Minibinder design against the Pseudomonas TnsA endonuclease N-terminal domain-containing protein

Target sequence: MNQPIEVRNVAKRNGYGKHLLFFPSRKTHAQVVCHSVLEADYCVHLEYDPMVVRYCSQPGELQLEVDGRLRRYWPDFRIDNANHHYYTEVKLNFEELSDRVWATLRSAQALLREQGSHLNFADVKCIRQADRLRNLKFLYFHSFNVGADEFGGCLRMLSTLSFPITLRQLLTHSAEVRERAIYRAMFERLLIFDLSQRLTLDTPLSGGCDEYQ

Starting binder, 64 residues: MDVLNELLEKALEETGDFDAVFFIFIVLYPIREKMSPEELEKKVEKGVKLYESGGYEEIQKILQ

Computed backbone of the complex, before any changes:
């Protein structure tokens, strides 16, 4: 059974430059191009967010007017919900931005608001909430290679259980259901737990109320 | 397709460095089918070592 994963010092990763990462997205069935580890971390949150139907990186430029001059701006992401979309700018820290950069971002916010959309700001504090991101990365990593029939079997098993149940109890409940299928169910919010605490075998899990019973 | 995930699970057990393992997952998953199991194993081992030393640029160059 897996132990809680220790958090390493992230200082080594902060030196990572503008190299391209190809995030394997389940929602888009494609690779999403990320320009940093932080952008890839943000994609994990988008994969988990039930409101996000699809998303893409580098959705194209916006033409802005800043101090009487035309300026081009490229948001990092476009996110589509069921009946609207929005954009996100990802940065390590928004508080240290120059006035010129802020003028551009506020102009982009205003333009998008006029179009019925908005510009979301995602910084390291919101993206890298320690236990939450670690839990989601663990679940996402382990949610791959789970076939439709296998996952269907997992869902049928879940429908027979009473909740709450610990992860330990769930992982030992059936020899036919691999733990990967359970981790996928957790990532898809069919099993609910406190993401703010490090996931362990003693973590209590809840079902979506009557959804599984 | 379980080969890459199995290799990364073993690397996680041996190193305890989930951030390294997840980074290697992102880098290798898109191209995993272009490699034999032996090639994947070597790239996972090299990637984890390079990540610990801070060689992110080199990791991407080697793996992609």

The site includes a target strand (L21 to P24), helical surfaces (V37 to V44, K137 to H142, R180) and neighbouring loops (H19, L20, F144, N145). Binder helix 2 covers the hydrophobic middle, flanked by helix 1 near target F141 and helix 4 near target H19.

All structures and binding outcomes here come from computation, not experiment. Each round makes replacements in the parent, the best design so far. Replacements always refer to the binder.

1. E6K+D19P+E57K vs. the parent: predicted to be far weaker. The variant cannot be placed reliably. In the parent, binder D19 forms a salt bridge with target K137, and binder E57 hydrogen-bonds to target H19. Removing these acids or putting proline in helix 2 could be responsible.

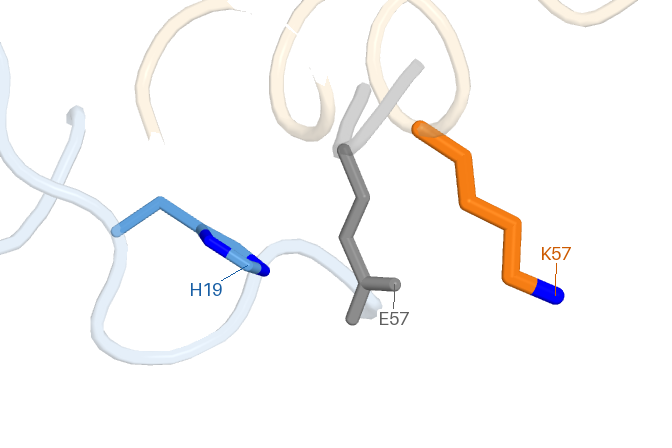
E57K overlaid on the parent's pose near target H19, with the old side chain gray, the new one orange and target residues blue. Each close-up shows one of several predicted models, with close polar atoms joined by dashes; the text follows the consensus of the predictions, so the two can differ.

2. As far as predicted binding goes, D17W+V21F+Y29W is strongly detrimental. No dependable pose emerges. Binder V21 only grazes target F141 in the parent, while binder Y29 rests on target P24 and F144. Three enlargements together may crowd the fold or the interface.

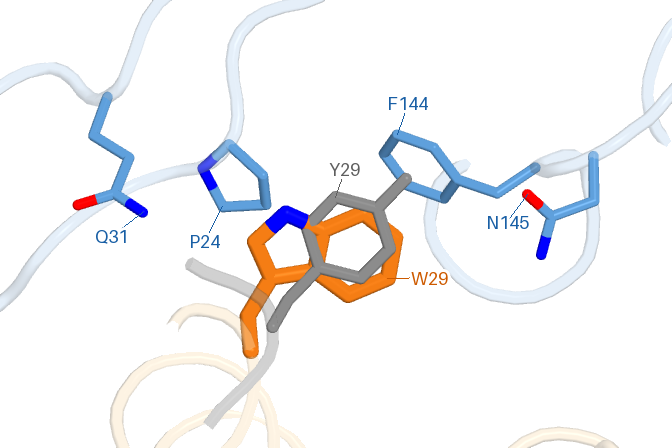
Y29W beside target P24, Q31, F144 and N145.

3. The Y29W+Q60H variant is predicted to bind less tightly than the parent. Binder W29 keeps target P24 and F144 and adds N145, but the pose shifts and binder H60 finds no steady partner. Losing the glutamine's hydrogen bond to the target L20 backbone may outweigh the added packing.

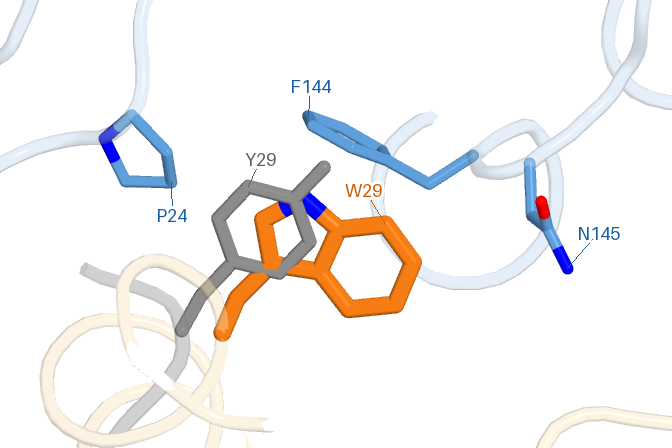
Y29W with target P24, F144 and N145.

4. I26L+Q60H vs. the parent: weaker in the prediction. In a shifted pose, the leucine trades target P24 for L21, and the histidine touches target H19 without bonding to L20. Binder D19 loses its salt bridge and binder F22 leaves target V44, so the cost may be spread widely.

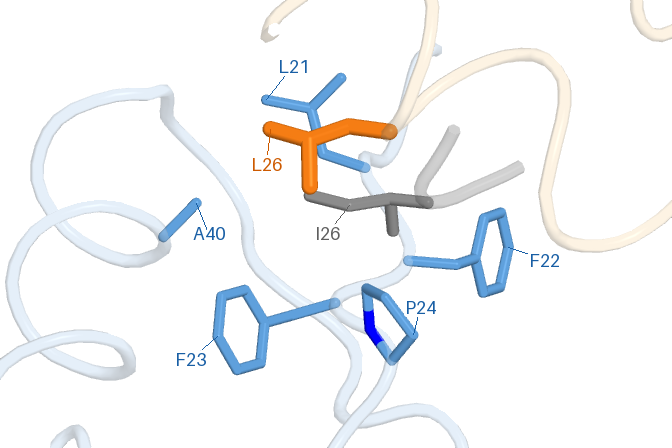
I26L among target L21 to P24 and A40.

5. For modelled binding, D2I+D17E is detrimental. Binder D2 only brushes target N145, neither new side chain engages the target steadily, and binder Y56 gains target V37. These contacts do not explain the decline.

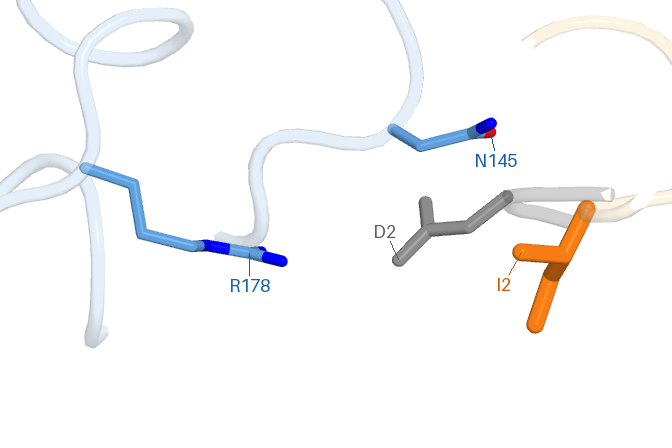
D2I near target N145 and R178.

6. The complex with the A20M+Y29H+P30V variant is expected to be much looser than the parent's. Its geometry is uncertain. Histidine offers target P24 and F144 less hydrophobic surface than tyrosine, and binder P30, which lies against target F22 and Q31, may help shape the turn after helix 2.

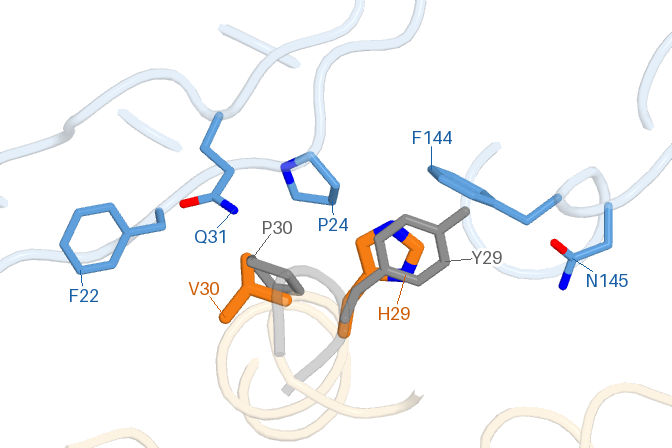
Y29H+P30V with target F22, P24, Q31 and F144.

7. F22W+F23V vs. the parent: predicted to be roughly equivalent. The tryptophan keeps target V44, K137 and F141 and also reaches target F23 and Y140, while the valine gives up target L21 and V37. The pose shifts and binder D19 loses its salt bridge. Gains and losses plausibly cancel, and the starting design remains the parent.

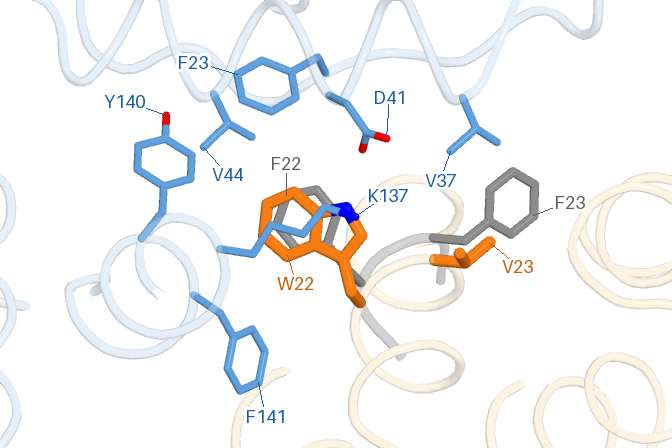
F22W+F23V among target F23, V37, V44, K137, Y140 and F141.

8. In terms of computed binding, N5M+F22W+Y29W is beneficial, and the variant becomes the parent. As the pose shifts, binder position 5 moves from target R180 to F141, a good partner for nonpolar methionine. Binder W22 again adds target F23 and Y140, and binder W29 keeps target P24 and F144. Broader hydrophobic burial seems to outweigh losing the binder D19 salt bridge, though no single replacement can be credited.

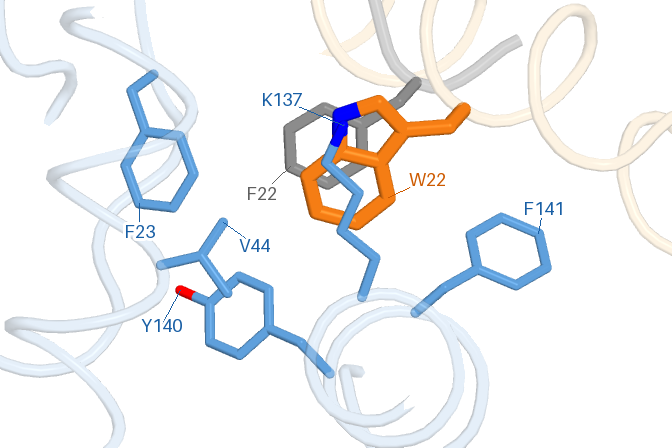
F22W with target F23, V44, K137, Y140 and F141.

9. The W22Q+Q60Y variant is modelled as binding far less tightly than the parent. It has no trustworthy pose. Glutamine puts a polar amide where tryptophan meets a largely aromatic target patch, a likely penalty. Tyrosine may also disrupt the hydrogen bond to target L20.

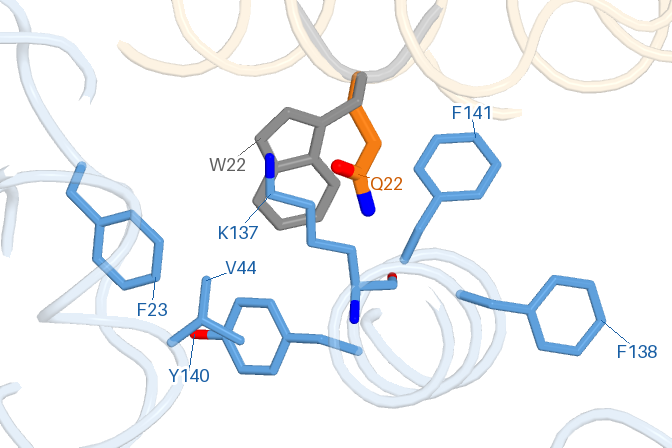
W22Q overlaid on the parent's pose, near target F23, V44, Y140 and F141.

10. F25V+Q60L vs. the parent: computed to be weaker. The short valine keeps target P24 and F141 but misses F144. The leucine still touches target H19, but its side chain cannot hydrogen-bond to target L20. Binder I26 also comes off target F23 and P24, and any of these losses may contribute.

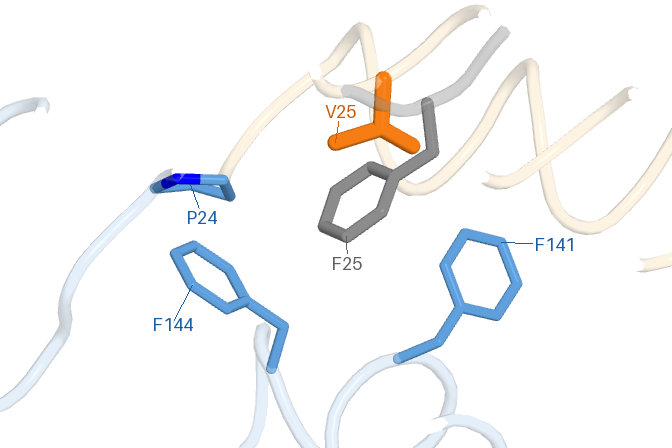
F25V beside target P24, F141 and F144.

11. As far as expected binding goes, F18V+V21I is detrimental. Binder F18 spans target K137, F138 and F141, whereas valine keeps only target F138 and picks up R134. Binder I21 stays on target F141. The binder D19 salt bridge returns without rescuing the design, suggesting that the aromatic ring matters more.

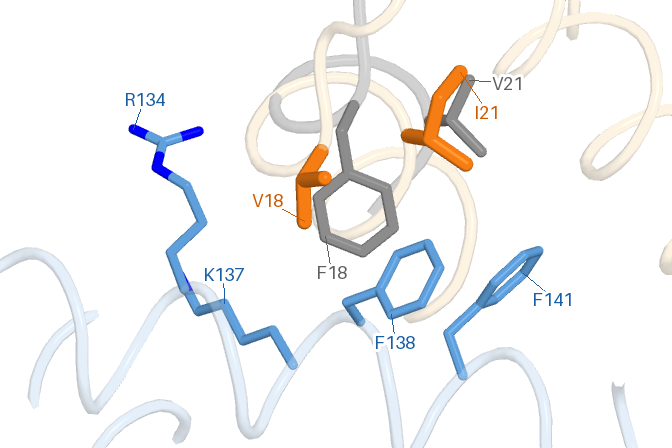
F18V+V21I with target R134, K137, F138 and F141.

12. The F25M+Q60H variant is predicted to bind more tightly than the parent, and is carried forward. The methionine keeps target P24 and F141, while binder M5 takes over target F144. The histidine hydrogen-bonds to target Y16 instead of L20, and in the shifted pose binder F23 regains target V37. Q60H also appears in two designs predicted to be weaker, so its effect may depend on context, or the gain may lie with F25M.

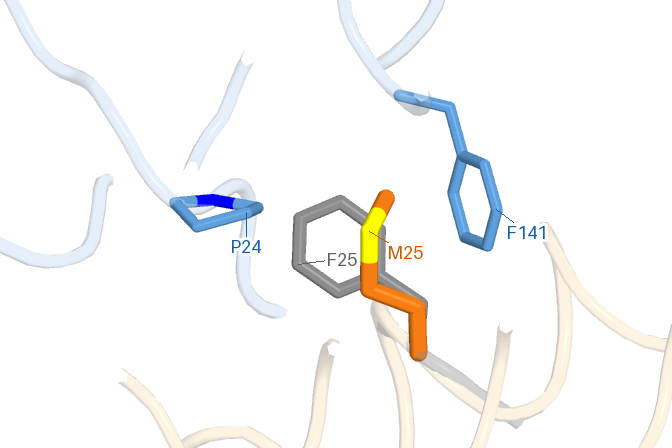
F25M near target P24 and F141, with the old binder overlaid on the new pose.

13. F23Y+I26L vs. the parent: stronger in the prediction, and both replacements are kept. The tyrosine retains target L21 and V37 but drops Y16. The leucine preserves a backbone hydrogen bond with target F22, while its packing moves from target L21 and F22 to L21, F23 and A40. Branching farther from the backbone may help it reach this patch, although round 4 shows that I26L does not ensure a gain.

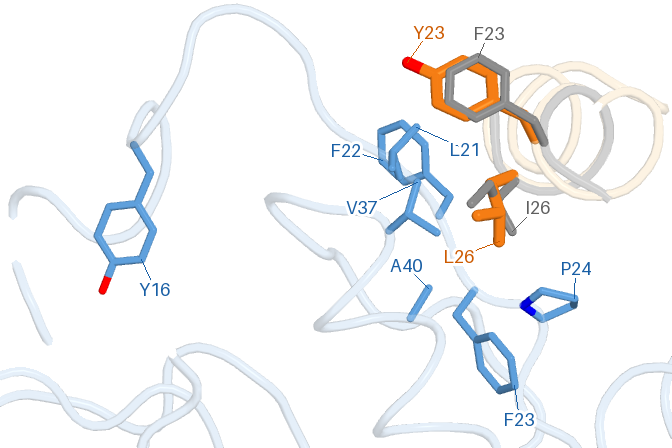
F23Y+I26L among target Y16, L21 to P24, V37 and A40.

14. For predicted binding, F18W+P30I is strongly detrimental. The tryptophan meets the same target residues as the phenylalanine, and the isoleucine keeps target F22 and adds Q31. Binder E57 loses its hydrogen bond to target H19, but other contacts form, leaving so large a drop unexplained. Strain from the bigger ring or a loosened turn is possible.

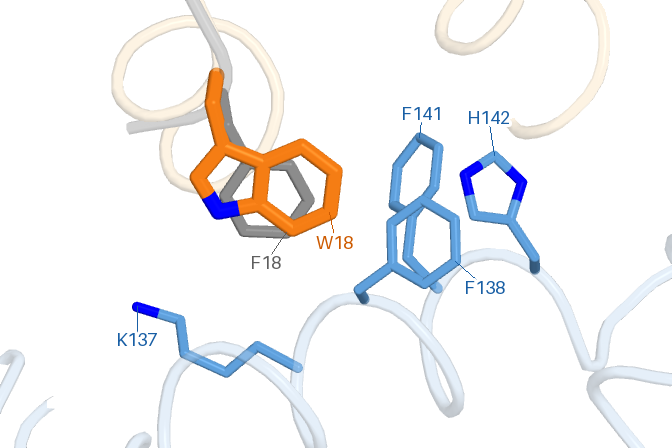
F18W beside target K137, F138, F141 and H142.

15. The complex with the L26T+W29F variant is computed to be much looser than the parent's. The smaller, polar threonine keeps target L21 and the backbone bond but loses target F23 and A40. The phenylalanine still covers target P24 and F144. Binder E6 also loses its bonds to target N145 and R180, and binder L12 leaves target F141, so the cost may extend to helix 1.

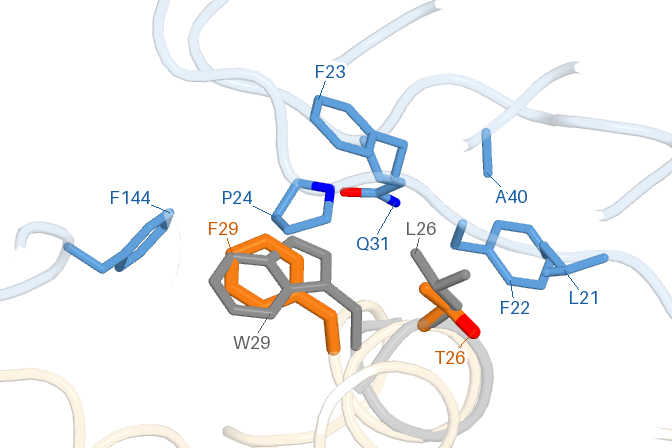
L26T+W29F with target L21 to P24, A40 and F144.

The best design comes from round 13. It carries N5M+F22W+F23Y+F25M+I26L+Y29W+Q60H and is predicted to bind far better than the starting design.

Final binder: MDVLMELLEKALEETGDFDAVWYIMLVLWPIREKMSPEELEKKVEKGVKLYESGGYEEIHKILQ

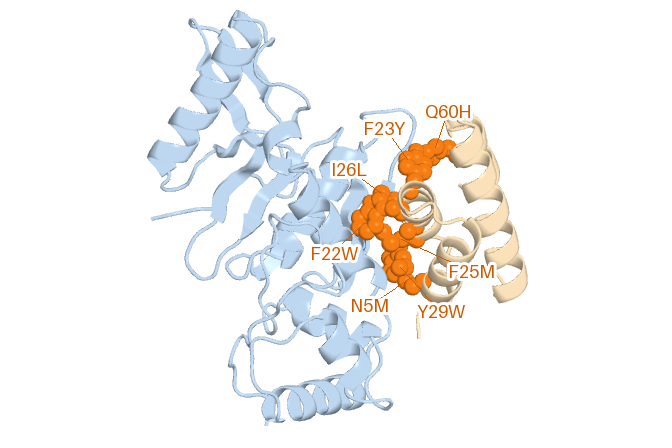
The final complex, with the target pale blue, the binder pale orange and side chains that differ from the start as orange spheres.

The predictions favor a broad hydrophobic face on binder helix 2. Binder F18 and W22 supply aromatic rings for target K137 and F141, binder Y23 covers target L21 and V37, and binder W29 covers target P24 and F144. Between them, nonpolar binder M25 and L26 fit the target strand, while binder M5 adds packing on target F141 and F144. Polar contacts sit at the edges, where acidic binder E6 pairs with target R180 and binder E57 with target K18 and H19.

The predictions disfavor designs with small or polar residues at binder positions 18, 22, 25 or 26, a proline at 19, or no proline at 30. Because every round combines replacements, these preferences are inferences and may depend on the neighbouring residues.